# Mutations in a nanobody modelled against an ATP synthase epsilon chain

A loop phenylalanine, set just beyond a short strand containing two glycines, marks this site on the ATP synthase epsilon chain of a Rickettsiales bacterium. The binder is a 125-residue nanobody. All structures and effects on binding described here come from computation, and none has been measured.

Target sequence: MITEIVSPSKIIFSENIDFIILPGEEGDLGIFDKHTPTITNLRIGLIYIYKDSSLFKLFLISKGVCEITEEKCTILTEEAEDTNDIKIEVMKKLLSENKKNKIVEQKIKALENKYYS

Starting nanobody: EVQLLESGGGLVQPGGSLRLSCAASGRTSSILLMGWFRQAPGKGREFVATIILIPGVTYYGDSVKGRFTISRDNSKNTAYLQMNSLRAEDTAVYYCAAGTPGSFVLSSPESYNYWGQGTQVTVSS

Modelled complex:
């Protein structure tokens, strides 16, 4: 299925992939092809993208929405970052300098609790 | 049509182990995930564990994480639940479930299209 991750400023990811796990507000959501159209809310967390029976990409997102159609999954989010580009120690330093930043705290927790492989 | 048959339930002492099996038959090529739910007397169905058959990703309920392990054999027709460090609160009827194509919440019973008849697990001194 075609999967896109879109922020207000750009398309961050756009590829044909096999399977995806999303951080749904009601629980982790698995998506294969041939889905009935739906819209679901996403919490801060990780998007696991699988291609050729293996983990292909892992994105950290802010809150967002997923629009799912029969052949396409579109994730709309303010921020999405490939975890390979994230330096978690820098994020931990930022949190130590401002303990009120709940968003950074939640992002760190998501990165430390990678569950799927 | 898919048919699921559980086995391996029984009586065990606290701290003991059991291994449940779920054999799938029929049109099994459509199955994308297999999982386990349990129901104790007077309670609703609780999610235990699931495995996404390709790529083999596993997911566990919080109450069993670290104690239970879900796996499958290479045939894709049988899933296993290894239950270690069993407690009295693990006493329940355990149901095997299987899901077919689409999107689904991994822990939700509504995401599973086929269900076994259940096998009793009793943890008692």
């Amino acid at each position: 299925m075609i999967t896109e991750i879109v922020s207000p400023s750009k398309i961050i990811f756009s590829e044909n992939i096999d399977f995806i796990i999303l951080p749904g507000e009601e629980g982790d959501l698995g998506i294969f092809d041939k889905h009935t159209p739906t819209i679901t809310n996403l919490r801060i967390g990780l998007i696991y993208i699988y291609k050729d029976s293996s983990l292909f990409k892992l994105f950290l997102i802010s809150k967002g929405v997923c629009e799912i159609t029969e052949e396409k999954c579109t994730i709309l989010t303010e921020e999405a970052e490939d975890t390979n580009d994230i330096k978690i120690e820098v994020m931990k330093k930022l949190l130590s300098e401002n303990k009120k930043n709940k968003i950074v705290e939640q992002k760190i927790k998501a990165l430390e609790n990678k569950y799927y492989s | 049509e898919v048919q699921l048959l559980e086995s391996g339930g029984g009586l065990v002492q606290p701290g003991g182990s059991l291994r449940l099996s779920c054999a799938a038959s029929g049109r099994t090529s459509s199955i994308l995930l297999m999982g386990w739910f349990r129901q104790a007397p007077g309670k609703g169905r609780e999610f235990v564990a699931t495995i996404i058959l390709i790529p083999g990703v596993t997911y566990y309920g919080d109450s069993v994480k670290g104690r239970f392990t879900i796996s499958r054999d290479n045939s894709k027709n049988t899933a296993y639940l290894q239950m270690n460090s069993l407690r009295a609160e693990d006493t329940a009827v355990y149901y095997c479930a299987a899901g077919t194509p689409g999107s689904f919440v991994l822990s939700s019973p509504e995401s599973y299209n086929y269900w076994g008849q259940g096998t009793q697990v009793t943890v008692s001194s």

Residues are numbered sequentially along each chain, without an antibody numbering scheme. In the starting model, nanobody L32 in CDR1 and I52 in CDR2 rest against the loop phenylalanine, target F32. CDR2 also reaches target F19, Y50, S53, Y115 and Y116, while CDR3 runs along target residues 27 to 32, forming backbone hydrogen bonds. Mutations are always in the nanobody, and each mutant is compared with the current lead, initially the starting design.

## P55L

With P55L in CDR2, the modelled interface deteriorates. The proline lies against target F19, Y50 and S53, but the leucine mutant yields no reliable pose, so its contacts are unknown. Proline restricts the backbone and may help shape this loop. The starting design remains the current lead.

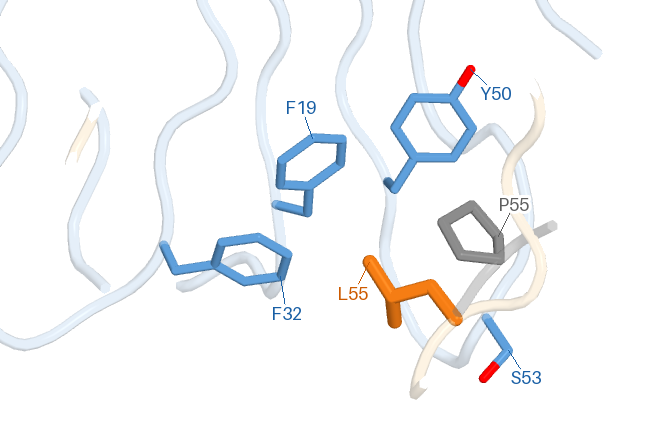
P55L is shown with target F19, F32, Y50 and S53, with the old side chain gray, the new one orange and target residues blue. Here and below, any dashes link polar atoms that lie close in one sampled model; a bond that most other predictions lack is treated as absent in the text.

## F104M

F104M in CDR3 is computed to be favorable and becomes the current lead. Methionine keeps the backbone hydrogen bond to target G30 but lacks the phenylalanine's packing against target F32, and nanobody L106 no longer packs against target D28. These losses do not explain the gain.

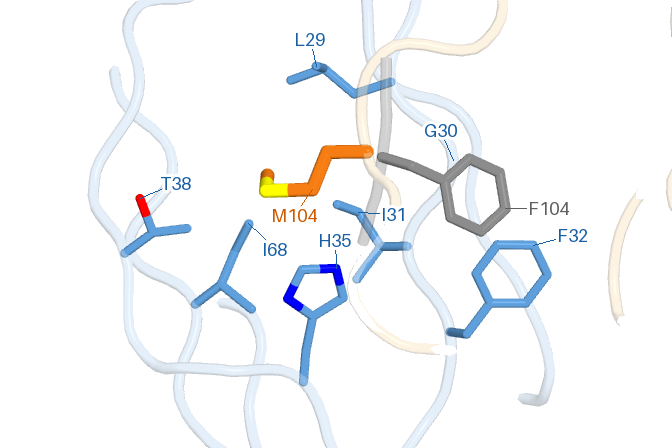
F104M is shown with target L29, G30, I31, F32, H35, T38 and I68.

## I52L and V57F

Together, the CDR2 mutations I52L and V57F are expected to reduce affinity, and neither is kept. Leucine touches target F19 and F32, as isoleucine does. Phenylalanine extends the valine's contact with target Y50 to I21 and Y48, while nanobody V105 loses contact with target L29. The larger ring may displace the binder, although the two mutations cannot be judged separately.

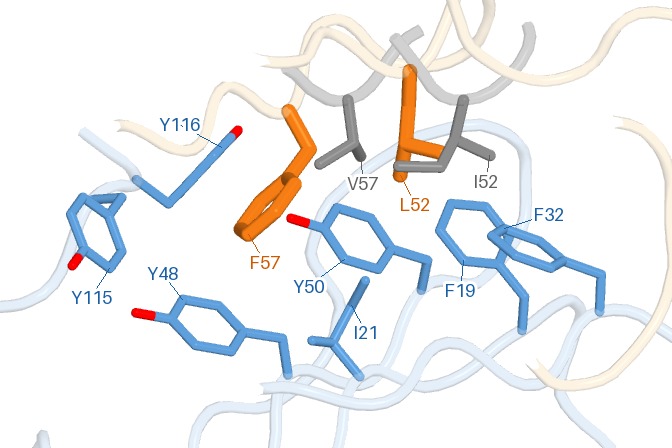
I52L and V57F are shown with target F19, I21, F32, Y48, Y50, Y115 and Y116.

## V57S

V57S in CDR2 is computed to be strongly unfavorable and is discarded. Valine packs against target Y50, whereas the serine mutant cannot be placed with confidence. A small polar side chain probably covers the tyrosine ring poorly, but the uncertain pose leaves this unconfirmed.

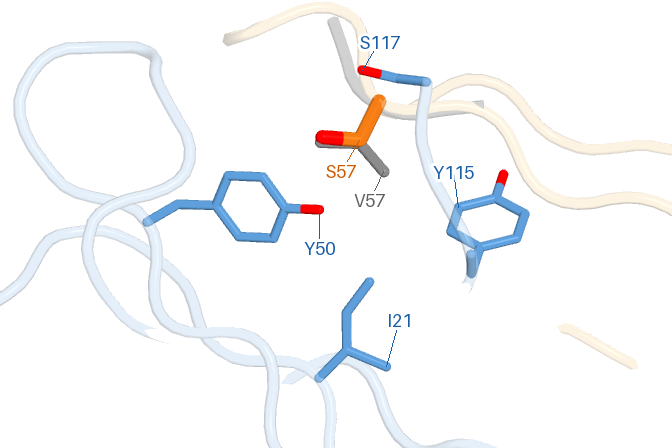
V57S, laid onto the earlier design's pose, is shown with target I21, Y50, Y115 and S117.

## Y59R

The modelled interface improves with Y59R in CDR2, which is carried forward. In the current lead, the tyrosine hydrogen bonds to target D28 and packs against D28 and Y115, with a backbone hydrogen bond to the latter. Arginine forms a salt bridge with D28, lies against Y115 and Y116, and hydrogen bonds to Y116. Nanobody Y60 gains a backbone hydrogen bond to target Y115, and nanobody L106 again packs against D28. A long, positively charged side chain plausibly suits an aspartate next to aromatic rings.

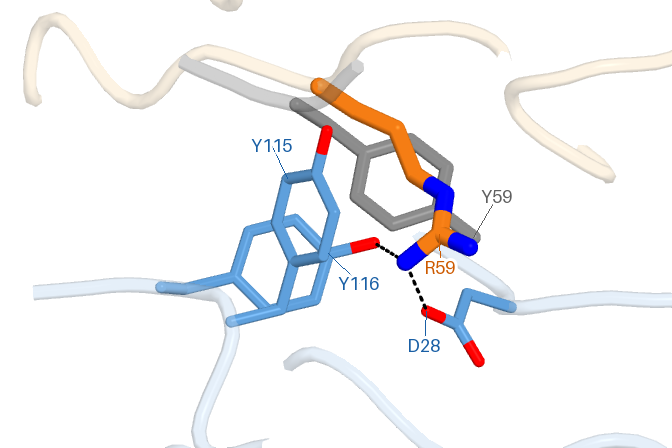
Y59R is shown with target D28, Y115 and Y116.

## P55L

On the lead carrying R59, P55L in CDR2 is expected to reduce affinity sharply and is not kept. Leucine meets the same target residues as proline: F19, Y50 and S53. However, the bond from nanobody Y60 to target Y115 disappears, as does the packing of nanobody L106 against target D28. This suggests that replacing proline disturbs the fit beyond its immediate neighbors.

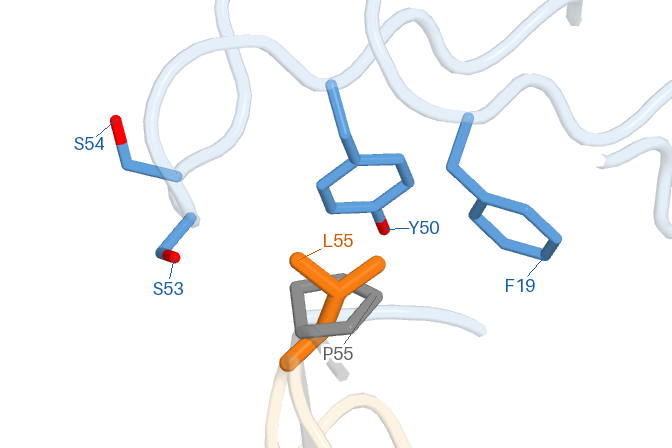
P55L is shown with target F19, Y50, S53 and S54.

## M104F and L106F

The CDR3 pair M104F and L106F is expected to enhance affinity and becomes the current lead. The restored F104 adds packing against target F19, G30 and F32 to the backbone bond with G30. F106 retains the leucine's contacts with target D28 and Y116 and also reaches I21. Nanobody G102 gains a backbone bond to target F32 and nanobody S103 packs against target I31, though nanobody V105 loses target L29.

The rings may cover the strand's nonpolar surroundings more fully. Neither mutation is isolated here, and the earlier comparison at position 104 favored methionine, so phenylalanine is not shown to be preferable there by itself.

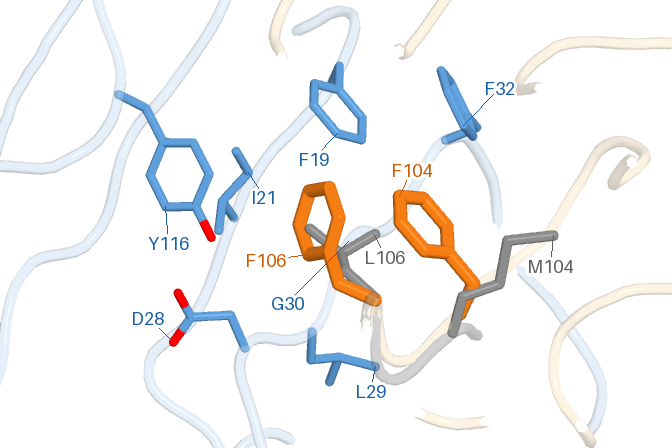
M104F and L106F are shown with target F19, I21, D28, L29, G30, F32 and Y116.

## R59I and G102P

Combining R59I in CDR2 with G102P in CDR3 leaves the modelled interface about as favorable as before, and the current lead stands. Isoleucine makes no stable contact, giving up the salt bridge to target D28 and the contacts with Y115 and Y116. Proline keeps the glycine's backbone bond to target F32, adds one to D33, and packs against D33 and H35.

Nanobody F106 gains packing against target L29 and G30, while nanobody F104 loses it against F19 and G30, and nanobody Y60 loses its bond to Y115. The gains and losses may offset each other.

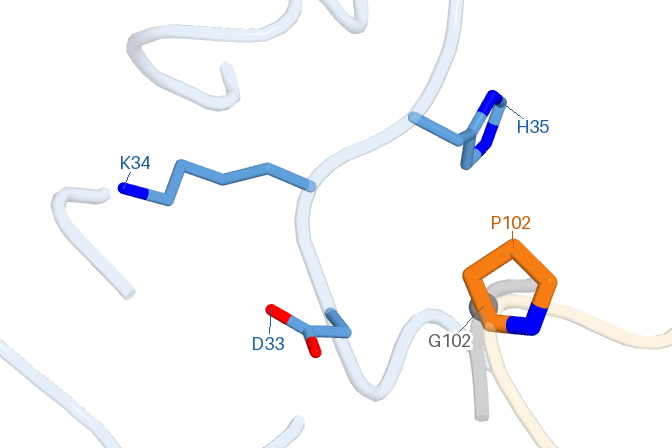
G102P is shown with target D33, K34 and H35.

## R59D and G102D

With R59D in CDR2 and G102D in CDR3, the modelled interface deteriorates markedly, and both are dropped. D59 still touches target Y115 and Y116 and hydrogen bonds to Y115, but the salt bridge with D28 is gone. D102 exchanges the backbone bond to target F32 for hydrogen bonds and packing with target T36. Repulsion from target D28 and D33 is a plausible cause, though each mutation's share is unknown.

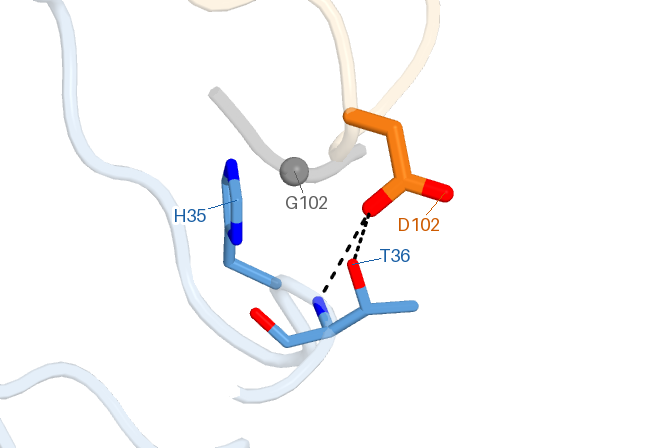
G102D is shown with target H35 and T36, with the old binder laid onto the new pose.

## I31L and V105L

I31L in CDR1 and V105L in CDR3 are jointly computed to be favorable, giving a new current lead. Nanobody residue 31 has no persistent target contact in either form. At 105, valine touches target G27, and the longer leucine reaches L29 as well. Nanobody P101 gains packing against target F32, while nanobody F106 loses its backbone bond to target D28. Added nonpolar contact may account for the gain, but an indirect contribution from I31L cannot be excluded.

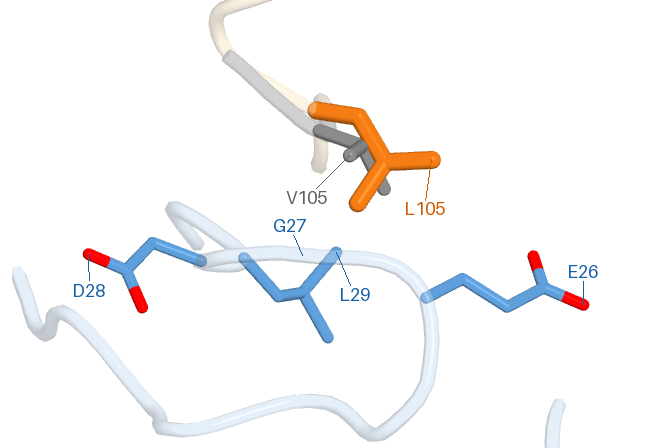
V105L is shown with target E26, G27, D28 and L29.

## L105D and F106L

A large reduction in affinity is expected from L105D with F106L in CDR3, so the pair is set aside. In the current lead, L105 covers target G27 and L29, and F106 covers target I21, D28 and Y116. The mutant has no dependable pose. Leucine at 106 is accommodated in earlier leads, which casts suspicion on the new negative charge near target E26 and D28 without proving it responsible.

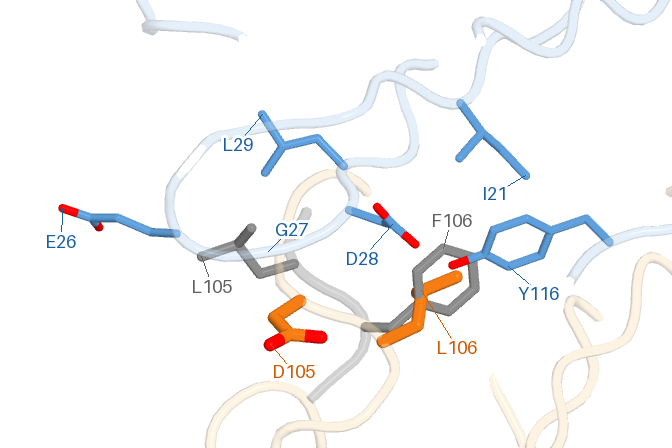
L105D and F106L are shown with target I21, E26, G27, D28, L29 and Y116.

## G102H

G102H in CDR3 is computed to be roughly neutral and is not adopted. Histidine preserves the glycine's backbone bonds to target F32 and D33, adds another hydrogen bond to D33, and packs against D33 and H35. Nanobody S103 loses its packing against H35, so the new contacts may largely replace an existing one.

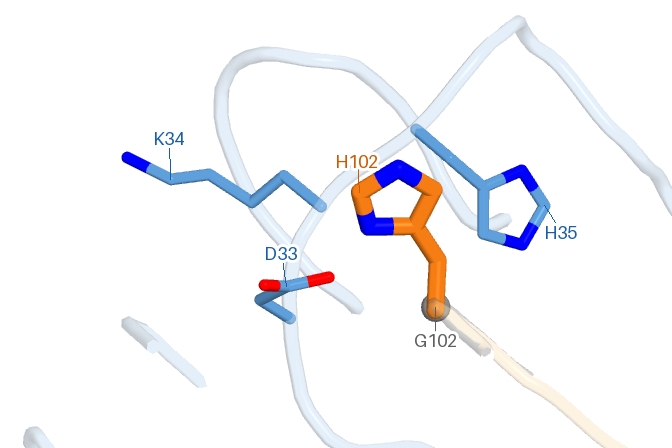
G102H is shown with target D33, K34 and H35.

## P55L

On the lead carrying L105, P55L in CDR2 is computed to be unfavorable, and proline stays. Leucine adds target F19 to the proline's contacts with Y50 and S53, and nanobody F106 regains its backbone bond to target D28. However, nanobody I54 loses target S53 and nanobody P101 loses target F32. The same direction of effect in three backgrounds supports a role for proline in shaping the loop.

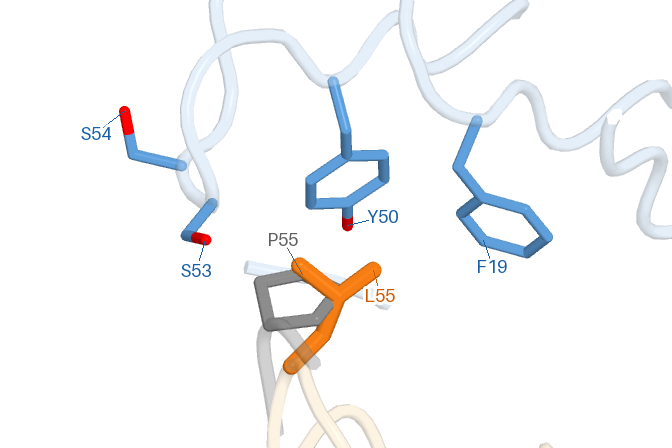
P55L is shown with target F19, Y50, S53 and S54.

## I52R and T58V

The modelled interface deteriorates substantially with I52R and T58V in CDR2, and neither is retained. Arginine lies against target F19 and F32, as isoleucine does, while residue 58 only grazes target Y115 and Y116 in either form. Nanobody K65 loses target Y115 and nanobody P101 loses target F32, although nanobody F106 recovers its backbone bond to D28. An unpaired charge between two phenylalanines is the likelier liability, but it is not tested alone.

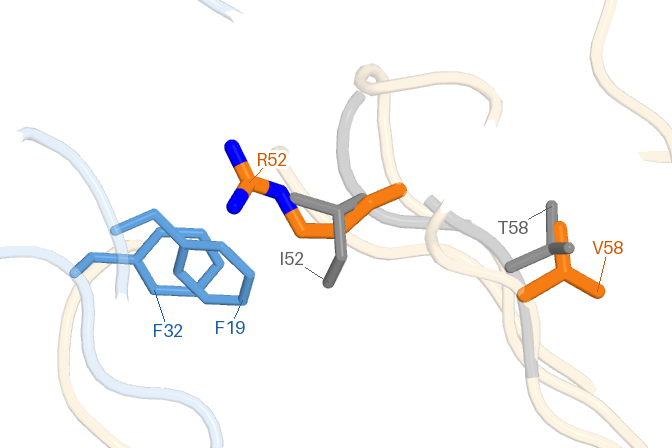
I52R and T58V are shown with target F19 and F32.

## N113H

N113H in CDR3 is expected to leave affinity essentially unchanged, and the current lead is kept. Neither asparagine nor histidine makes lasting contact with the target, consistent with a position outside the interface.

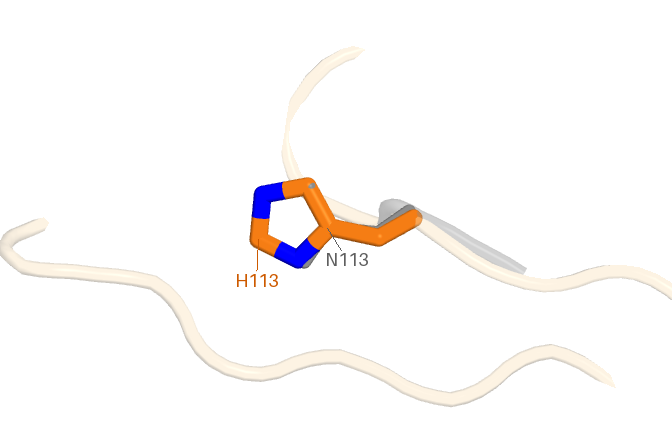
N113H is shown with no target residue close enough to be drawn.

## G102W

G102W in CDR3 is expected to reduce affinity and is not carried forward. Tryptophan packs against target H35 and keeps the backbone bond to F32, but loses the glycine's bond to D33. Nanobody P101 loses target F32, while nanobody P55 gains target F19. Since histidine is tolerated here, the larger indole may exceed the room beside this target loop.

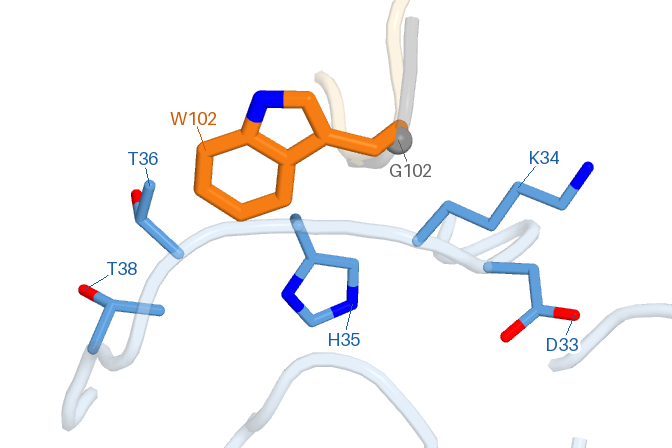
G102W is shown with target D33, K34, H35, T36 and T38.

## L32K and V57Y

L32K in CDR1 with V57Y in CDR2 is computed to be highly unfavorable, and the pair is discarded. Lysine keeps the leucine's contact with target F32 and adds a salt bridge to D33. Tyrosine keeps target Y50, trades Y116 for F19 and S54, and hydrogen bonds to the target backbone at S53 and S54.

Nanobody I54, P55 and R59 lose, respectively, packing against target S53, packing against Y50 and the hydrogen bond to Y116, while nanobody F106 regains its backbone bond to D28. A bulky residue at 57 may unsettle CDR2, though the lysine could also contribute.

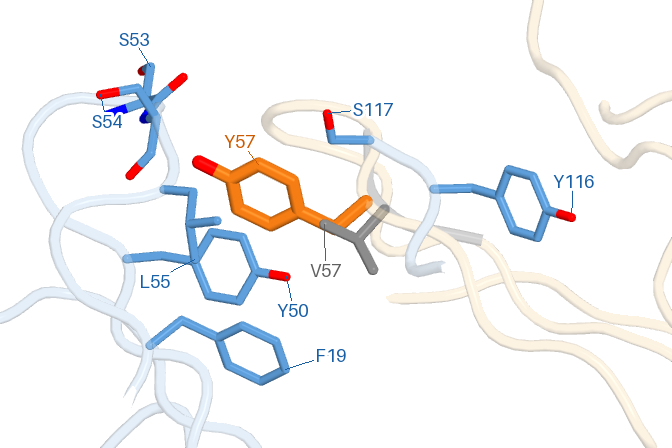
V57Y is shown with target F19, Y50, S53, S54, L55, Y116 and S117.

## The final design and the target's preferences

The best design carries I31L, Y59R, V105L and L106F, with position 104 returned to phenylalanine. Its interface is modelled with confidence and is computed to be far more favorable than the starting one.

Final nanobody: EVQLLESGGGLVQPGGSLRLSCAASGRTSSLLLMGWFRQAPGKGREFVATIILIPGVTRYGDSVKGRFTISRDNSKNTAYLQMNSLRAEDTAVYYCAAGTPGSFLFSSPESYNYWGQGTQVTVSS

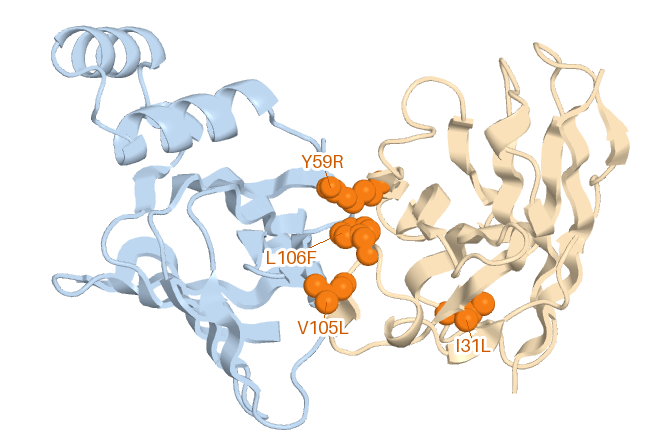
The whole final complex is shown with the target pale blue, the binder pale orange and the side chains that differ from the start as orange spheres.

The predictions favor a CDR3 that hydrogen bonds to the target backbone at G30, F32 and D33 while presenting nonpolar side chains. Phenylalanine or methionine serves at nanobody position 104, and the best combination has leucine at 105 over target G27 and L29 and phenylalanine at 106 against target I21, D28 and Y116. Glycine suffices at 102, where histidine is also tolerated.

Elsewhere on the nanobody, they favor arginine at 59 to pair with target D28 beside Y115 and Y116, proline at 55, and a compact valine at 57 against target Y50. Aliphatic L32 and I52 remain the supported choices against target F32.

The predictions argue against leucine at 55, serine at 57 and tryptophan at 102. On the less certain evidence of paired mutations, they also disfavor aromatic rings at 57, positive charges at 32 and 52, and aspartate at 59, 102 or 105, near the target's own acidic residues.